A protein surface made largely of charged and polar loops is an awkward thing to grip. Water already solvates it well, so a binder has to replace that water with well-placed partners while making use of what little nonpolar surface there is. The site considered here, on a DinB-like domain-containing protein, poses this problem: acids and a lysine lie among polar residues, a leucine and a valine.

Target sequence: MESVFKTWKTSRNLYLAYFDKYTLVQLNKIPDGFSNNLIWNIGHVIVAQQALIYKLSDLQGYISGELFERYKSGTKPTEQTSENEVNELKDLLISLIEKTETDFNNEKFVTFNEKVTGTGFHLKTLKDSFEFNNYHEGLHLGLMMNIQKFV

The starting design is an 83-residue minibinder that meets it with two helices: GSSSGGLSDAEVAALEAELDALYAQLNKLAEDYAKGLGQIKKKNPGDEKKIQQLKAKLLKQVLKQKAKIMKKVDAVKAKLAAQ

In silico complex, binder last:
């Protein structure tokens, strides 16, 4: 698990760099031919990690139901993400690393509900879900690398 | 006011509050497990066989309690989904 956390921390710092590089307007821009924007992809990996680790473990986690519904799989930006919410997402990117690692080291994840993702990944154990989360963050970072060319 | 023949607004609010309380019980159960495991490790330093035996007993008790709570969670979710 040490290498999985190391990869995840590196991934989150790559995401964090987008807040320093792009303005609120750029983060919210949906370029022609795209269905979402930079900030949606950031919000999506935040809420997806909470679902993969906490919801599948029958725990509530650290994000609101409203935030989850806004960024969960299958959603699109329908309104501009406010500066306040952008700041919330920025804080969550990093704070959820510490909270999740602390909870993992304290063995808070007593049980895990296995799942097959919409794309066919079979998550049988919590470790599988952590590994998939790293893959999923890589996928969305790749999408952001294309979106950023047009903001 | 609901006239759907299902649940009133007050009944929905009560079920949502019950669901919140049940998740608080699940969170506390996970915290209590973590505390119990910590105590087992502190009392038996370096005795991995005894730690695993005591952990298995603790986990069995926790899973029984979790199953009871999850049964209630599922019942509340089913009532909310029926509207």
């Amino acid at each position: 698990m040490e290498s999985v956390f190391k990869t995840w921390k590196t991934s989150r710092n790559l995401y964090l760099a987008y807040f320093d590089k792009y303005t609120l307007v750029q983060l919210n821009k949906i370029p022609d031919g795209f269905s979402n924007n930079l900030i949606w992809n950031i919000g999506h990996v935040i809420v997806a990690q909470q679902a993969l680790i906490y919801k599948l473990s029958d725990l509530q986690g650290y994000i609101s139901g409203e935030l989850f519904e806004r960024y969960k799989s299958g959603t699109k930006p329908t309104e501009q993400t406010s500066e306040n919410e952008v700041n919330e997402l920025k804080d969550l990117l990093i704070s959820l690393i510490e909270k999740t690692e602390t909870d993992f080291n304290n063995e808070k994840f007593v049980t895990f509900n296995e799942k097959v993702t919409g794309t066919g990944f079979h998550l049988k154990t919590l470790k599988d879900s952590f590994e998939f989360n790293n893959y999923h963050e890589g996928l969305h970072l790749g999408l952001m690398m294309n979106i950023q060319k047009f903001v | 006011g609901s006239s759907s023949g299902g649940l009133s607004d007050a009944e929905v609010a009560a079920l949502e509050a019950e669901l919140d309380a049940l998740y608080a019980q699940l969170n506390k159960l996970a915290e209590d497990y973590a505390k119990g495991l910590g105590q087992i490790k502190k009392k038996n330093p370096g005795d991995e066989k005894k730690i695993q035996q005591l952990k298995a007993k603790l986990l069995k008790q926790v899973l029984k309690q979790k199953a009871k709570i999850m049964k209630k969670v599922d019942a509340v979710k089913a009532k909310l989904a029926a509207q």

Nothing here was measured in a lab; the structures and the effects on binding are all computed predictions. Each step mutates the parent sequence, meaning the best design so far, and is judged against it.

## Step 1: E31D

Glu31, on the binder's first helix, only grazes the target's Lys108. What happens when E31D shortens it by one carbon?

The modelled interaction gets stronger, and the mutation joins the parent sequence. Asp31 forms a salt bridge with Lys108. The charge is unchanged, so the gain probably comes from better placement of the carboxylate.

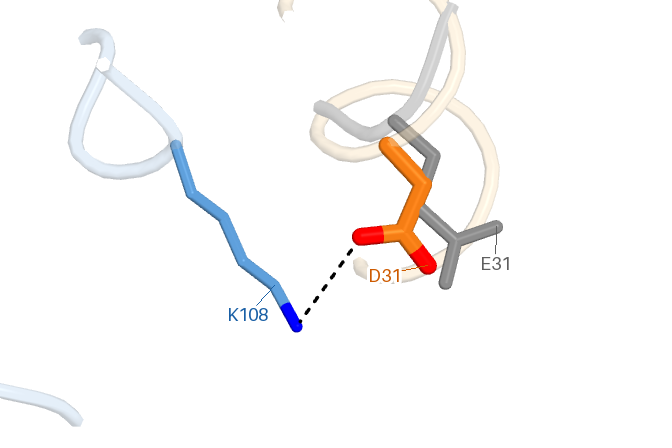
E31D beside target Lys108, with the old side chain in gray, the new one in orange and the target's residues in blue. Only one of the repeated predictions is pictured each time, with dashes for its possible hydrogen bonds; the text goes by what most predictions agree on, which may be fewer bonds.

## Step 2: Y33F

Binder Tyr33, also on the first helix, rests against target Val110. Does it matter if Y33F removes its hydroxyl?

The change is computed to be unfavorable, so tyrosine stays. Phe33 still rests against Val110, and the contacts leave the difference unexplained.

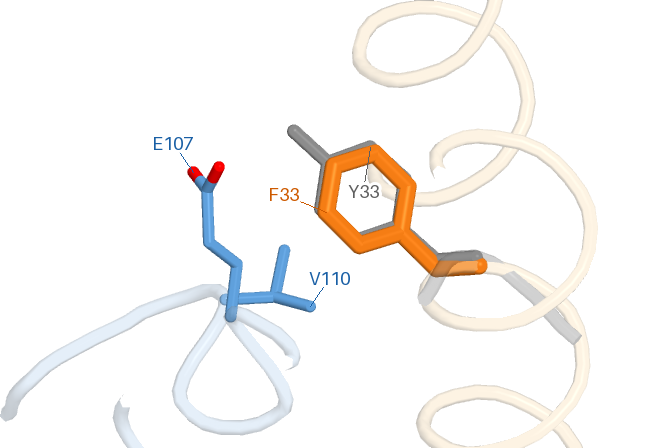
Y33F with target Glu107 and Val110.

## Step 3: L26E

Leu26 on the binder's first helix brushes target Asp58 and Leu59. How does an acid fare there, with L26E?

It is predicted to diminish binding sharply and is dropped. No reliable bound arrangement emerges. A likely reason is that the new carboxylate would sit near that of Asp58, where the two would repel.

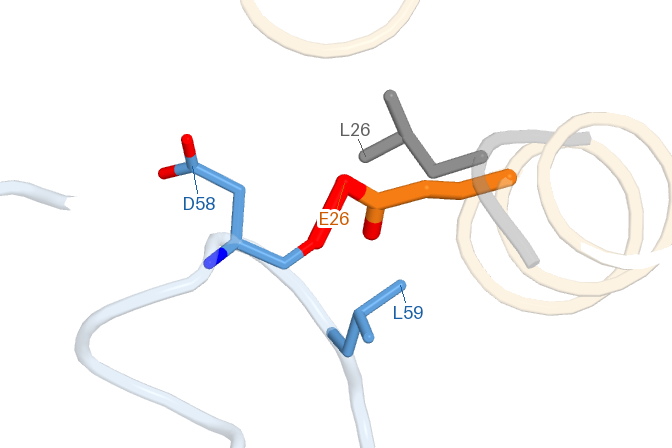
L26E with target Asp58 and Leu59.

## Step 4: L26R, N27Q, Y33F and M70N

Binder Leu26 lies lightly against target Asp58 and Leu59, and binder Asn27 hydrogen-bonds to the backbone of target Gln60. The binder's Tyr33 meets target Val110, while its Met70, on the second helix, covers Asp58. What do L26R, N27Q, Y33F and M70N do together?

The variant is far inferior by the score and is set aside. It cannot be placed on the target with confidence. Y33F was unfavorable alone, but the rest of the damage cannot be assigned to any one mutation.

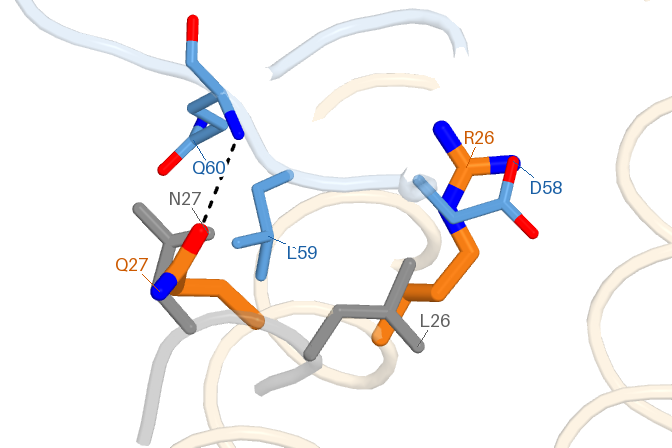
N27Q and L26R with target Asp58, Leu59 and Gln60.

## Step 5: L37V and K41E

On the binder's first helix, Leu37 presses against target Glu107 and Lys41 forms a salt bridge with it. What follows when L37V shortens one and K41E reverses the charge of the other?

The modelled interaction gets much weaker, and neither mutation is kept. There is no dependable complex to inspect. Turning attraction to Glu107 into repulsion is a plausible cause, though valine's shorter reach may contribute.

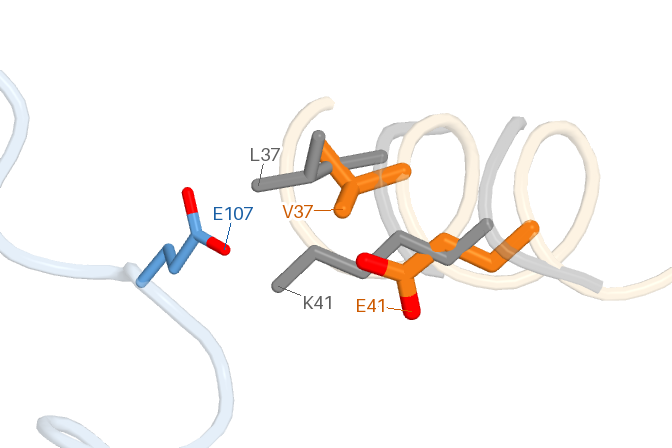
K41E and L37V with target Glu107.

## Step 6: K57Q and K66Q

On the binder's second helix, Lys57 has no lasting target contact. Lys66, further along, lies against target Asp58, forms a salt bridge with it and hydrogen-bonds to target Thr111. What if K57Q and K66Q neutralize both lysines?

This is expected to hurt badly, so both lysines remain. The binding geometry becomes uncertain. Losing the charge opposite Asp58 seems the likelier cause, although the mutations are not tested separately.

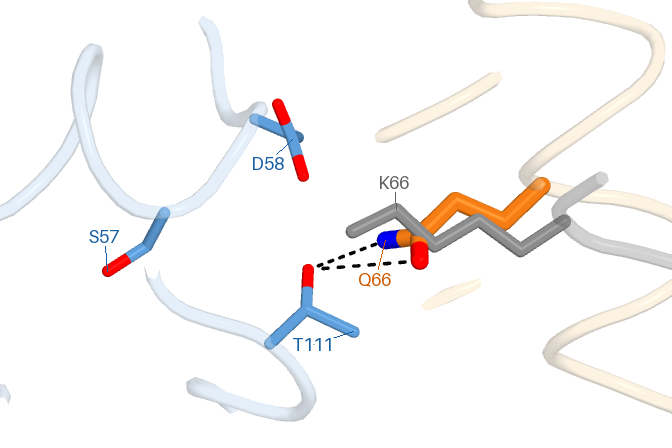
K66Q with target Ser57, Asp58 and Thr111.

## Step 7: L37F and K66R

L37F keeps the binder hydrophobic where Leu37 meets target Glu107, and K66R keeps it positive where Lys66 meets target Asp58 and Thr111. How does the site respond to larger side chains of similar chemistry?

The pair is computed to be highly unfavorable and is discarded. No convincing complex is predicted. Shape probably matters at one or both positions, since a rigid ring and a broad guanidinium group fill space differently from leucine and lysine.

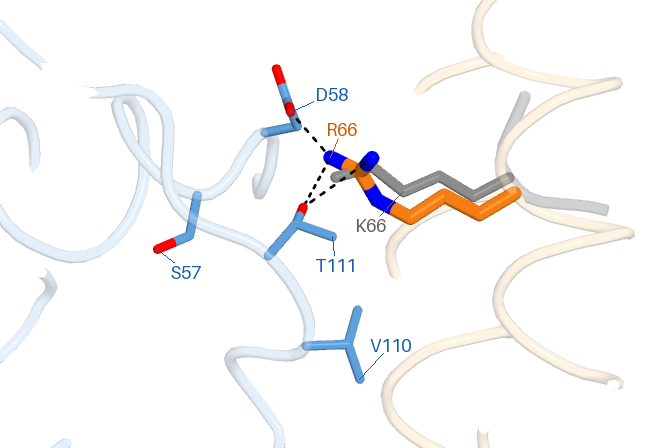
K66R with target Ser57, Asp58, Val110 and Thr111.

## Step 8: L37R

Binder Leu37 is a nonpolar residue leaning on an acid, target Glu107. What does L37R achieve by supplying the opposite charge?

The modelled interaction gets weaker, and leucine is retained. Arg37 does touch Glu107 and form a salt bridge with it. However, binder Lys41 and Lys55 lose their bridges to that acid, and binder Asn27 loses its hydrogen bond to target Gln60. Arginine appears to compete for a partner that is already well served.

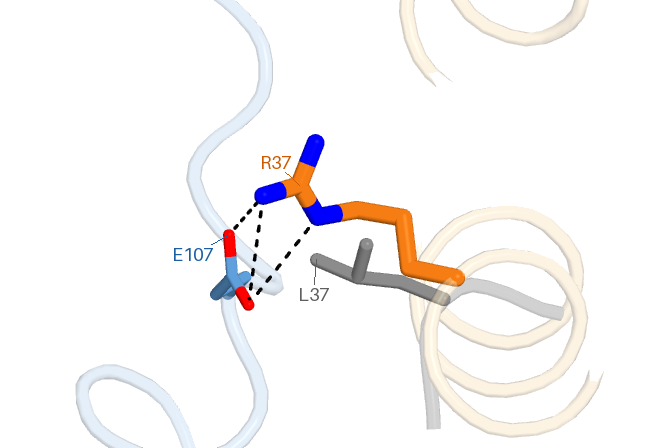
L37R with target Glu107.

## Step 9: L7G, Y23R, N27D and K66Q

Leu7 sits in a binder loop without persistent target contact. On the first helix, Tyr23 skims target Asp58, Leu59 and Gln60, and the binder's Asn27 bonds to the Gln60 backbone. Binder Lys66 holds target Asp58 and Thr111. Where do L7G, Y23R, N27D and K66Q lead?

They are predicted to diminish binding greatly, and none is carried forward. The binder has no well-defined placement. K66Q is shared with step 6, which makes it a suspect, but a new acid at binder position 27 could also be costly.

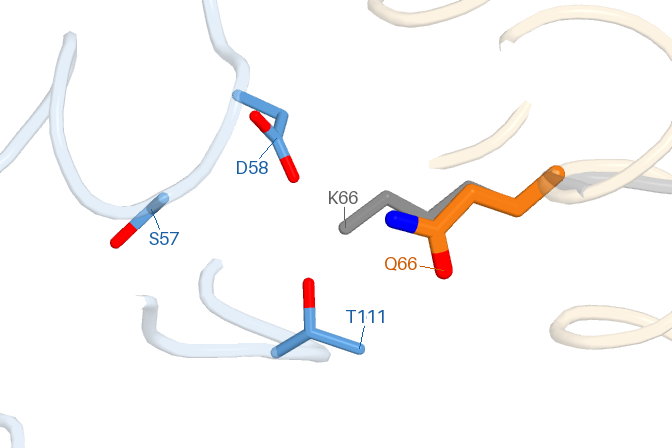
K66Q with target Ser57, Asp58 and Thr111, shown with the variant laid onto the earlier design's pose.

## Step 10: G36Q and Q61K

Neither Gly36 on the binder's first helix nor Gln61 on its second keeps in contact with the target. Do G36Q and Q61K make a difference?

Together they are expected to help, and both enter the parent sequence. The new residues make no steady contact either, so the interface offers no explanation. Replacing a flexible glycine may stabilize the helix, but that is conjecture.

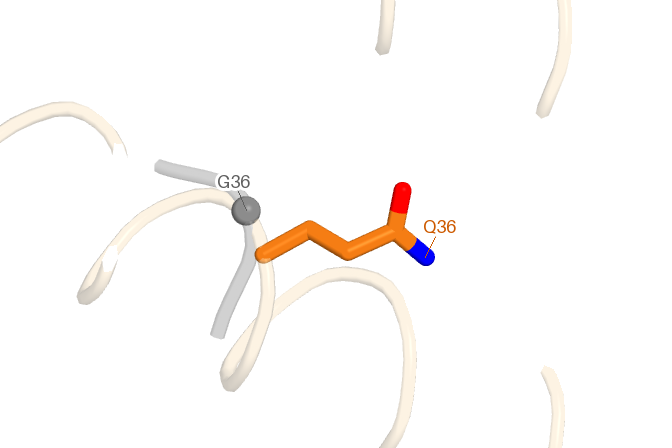
G36Q, with no target residue close enough to be drawn.

## Step 11: Y23Q, A24Y, L26V and K64P

In the parent sequence, Tyr23 now rests on target Asp58, while the binder's Leu26 only brushes target Asp58 and Leu59. Binder Ala24 and Lys64 have no regular partner on the target. What comes of Y23Q, A24Y, L26V and K64P?

The set is predicted to boost binding, and all four are adopted. Val26 settles against Asp58, Gln23 lightly touches the target's Asp58 to Gln60 stretch, and Tyr24 and Pro64 make no lasting contact. Elsewhere, binder Asn27 gains contact with Leu59, and binder Lys66 adds a hydrogen bond to the backbone of target Ser57.

Smaller side chains at 23 and 26 may let this target loop sit more snugly. Proline usually disturbs a helix and might adjust the second one here, but no single mutation can take the credit.

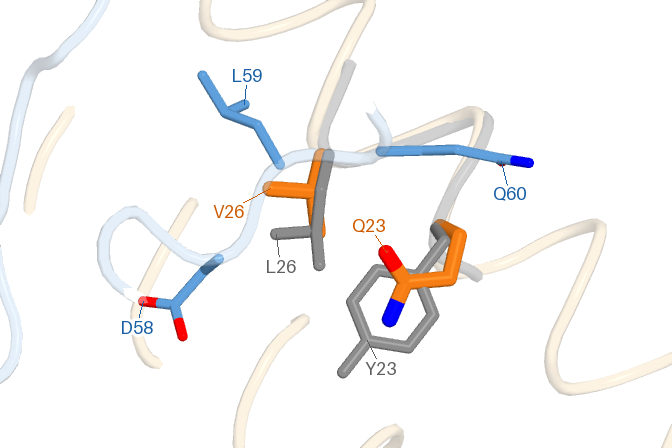
Y23Q and L26V with target Asp58, Leu59 and Gln60.

## Step 12: A30F

Ala30, on the binder's first helix, just reaches target Leu59, Lys108 and Val110. What does a large ring do in that space, with A30F?

The variant is inferior by the score, so alanine stays. Phe30 nestles against Leu59 and Val110, but binder Val26 loses its packing against target Asp58, and binder Lys66 loses its bond to target Ser57. The ring may act as a wedge, making its own contacts at the expense of others.

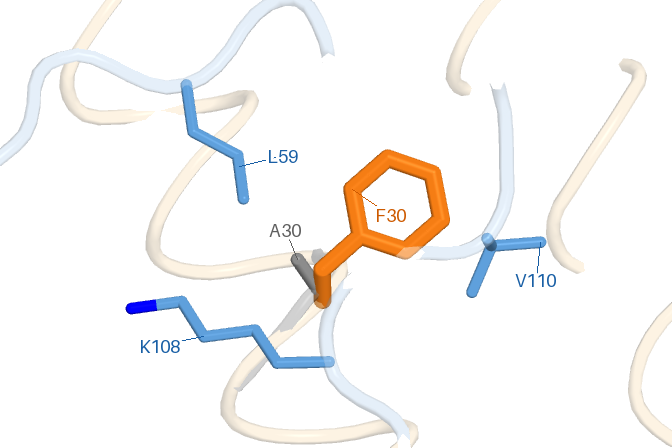
A30F with target Leu59, Lys108 and Val110.

## Step 13: Y33Q, L37H, K66T and M70K

Binder Tyr33 and Leu37 both lie against target Glu107, with the tyrosine also covering target Val110. Binder Lys66 engages target Ser57, Asp58 and Thr111, and binder Met70 leans on Asp58. How do Y33Q, L37H, K66T and M70K fare as a group?

They are computed to be strongly unfavorable and are rejected. The prediction yields no trustworthy complex. The group probably strips away both nonpolar packing and the polar bonds of Lys66, and a new lysine at 70 does not make up for it.

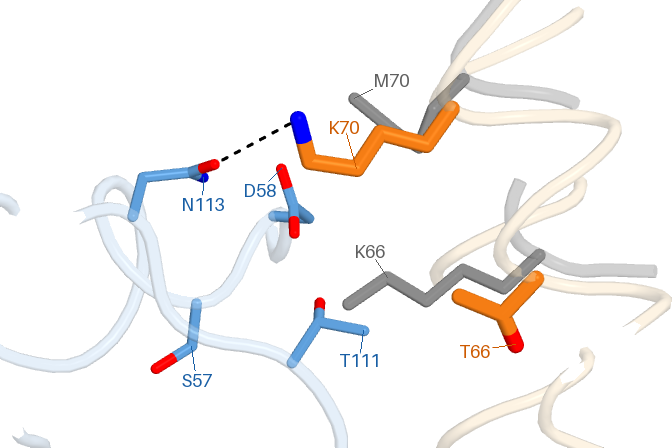
K66T and M70K with target Ser57, Asp58, Thr111 and Asn113.

## Step 14: K66N

Binder Lys66 pairs with target Asp58 and hydrogen-bonds to the target's Thr111 and Ser57 backbone. What is the effect of K66N alone?

It is expected to hurt, and lysine is kept. Asn66 hydrogen-bonds to Asp58, and binder Leu63 picks up contact with target Val110, but the salt bridge and the bonds to Ser57 and Thr111 are gone. A short, neutral amide apparently replaces only part of what lysine provides.

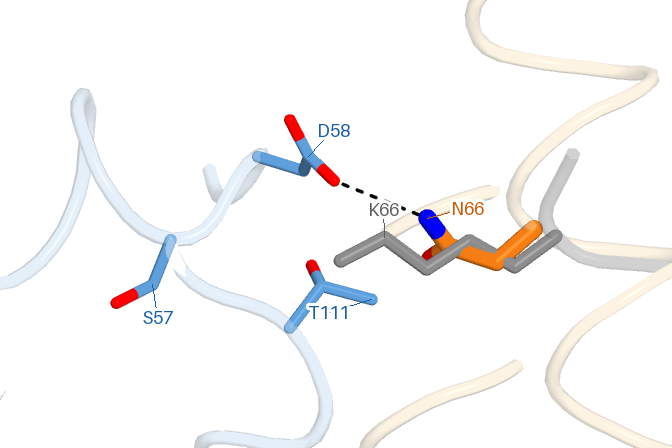
K66N with target Ser57, Asp58 and Thr111.

## Step 15: D31L

Binder Asp31 forms a salt bridge with target Lys108. What happens when D31L substitutes a hydrocarbon of similar shape?

The modelled interaction gets far weaker, so aspartate remains. No binding mode is predicted with confidence. Leucine cannot pair with the lysine's charge. Since the original glutamate managed without a salt bridge, losing a negative, polar group here probably matters beyond the bridge itself.

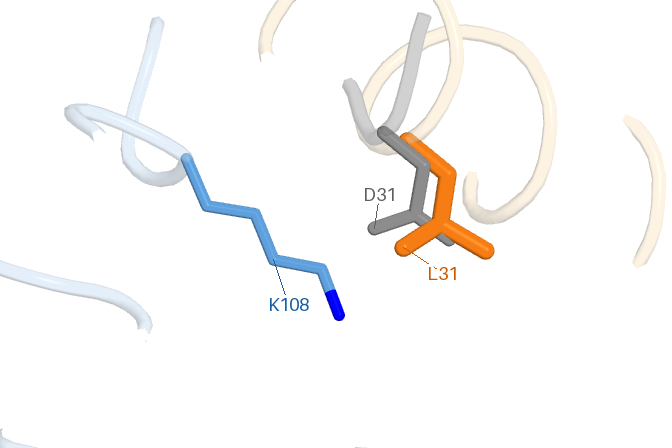
D31L with target Lys108.

## Step 16: A30E, D31N, A34E and L37M

Along the binder's first helix, Ala30 grazes target Leu59, Lys108 and Val110, Asp31 pairs with target Lys108, Ala34 fits against target Asn106 and Lys108, and Leu37 meets target Glu107. What do A30E, D31N, A34E and L37M do to this face?

The result is far inferior by the score, and the parent sequence stands. The variant's position on the target is unresolved. Glutamates may be too large for the alanine sites or be repelled by Glu107, and Asn31 lacks the charge for a salt bridge, but these effects cannot be separated.

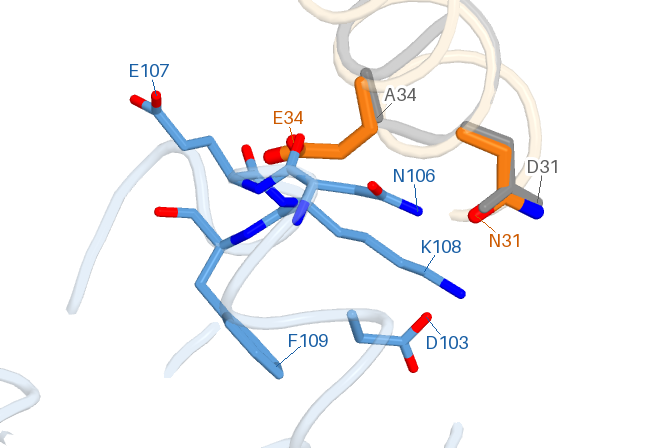
A34E and D31N with target Asp103, Asn106, Glu107, Lys108 and Phe109, shown with the variant laid onto the earlier design's pose.

## What the target wants

The best design overall comes from step 11 and is far superior to the start by the score. It carries Y23Q, A24Y, L26V, E31D, G36Q, Q61K and K64P.

Its sequence: GSSSGGLSDAEVAALEAELDALQYQVNKLADDYAKQLGQIKKKNPGDEKKIQQLKAKLLKKVLPQKAKIMKKVDAVKAKLAAQ

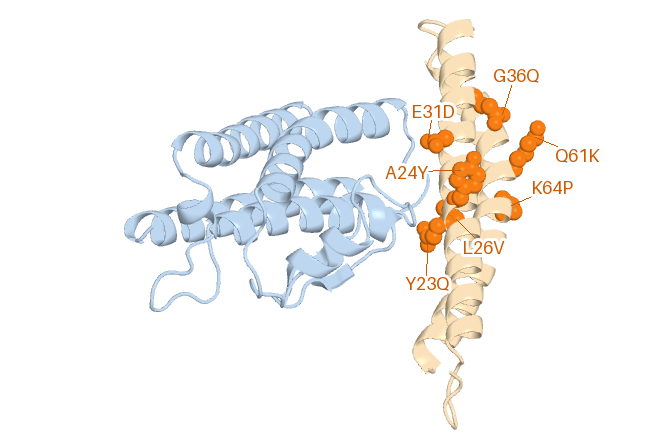
The whole final complex, with the target in pale blue, the binder in pale orange and side chains that differ from the start as orange spheres.

The predictions favor opposite charges delivered at a suitable reach. The clearest cases are binder Asp31, facing target Lys108, and binder Lys66, which ties together target Ser57, Asp58 and Thr111. Binder Lys41 and Lys55 pair with target Glu107, though neither is tested alone.

Around these charges, the favored packing is close but modest in bulk. The binder's Val26 and Met70 rest on target Asp58, its Leu37 on target Glu107, and its Tyr33, preferred over phenylalanine, on target Glu107 and Val110. Binder Asn27 offers an amide to the backbone of target Gln60, while small alanines at binder positions 30 and 34 appear to let the first helix lie close.

The predictions argue against an acid at binder position 26, a large ring at 30, leucine at 31, arginine at 37 and a shorter, neutral residue at 66. On this surface, a new contact has to be weighed against the contacts it displaces.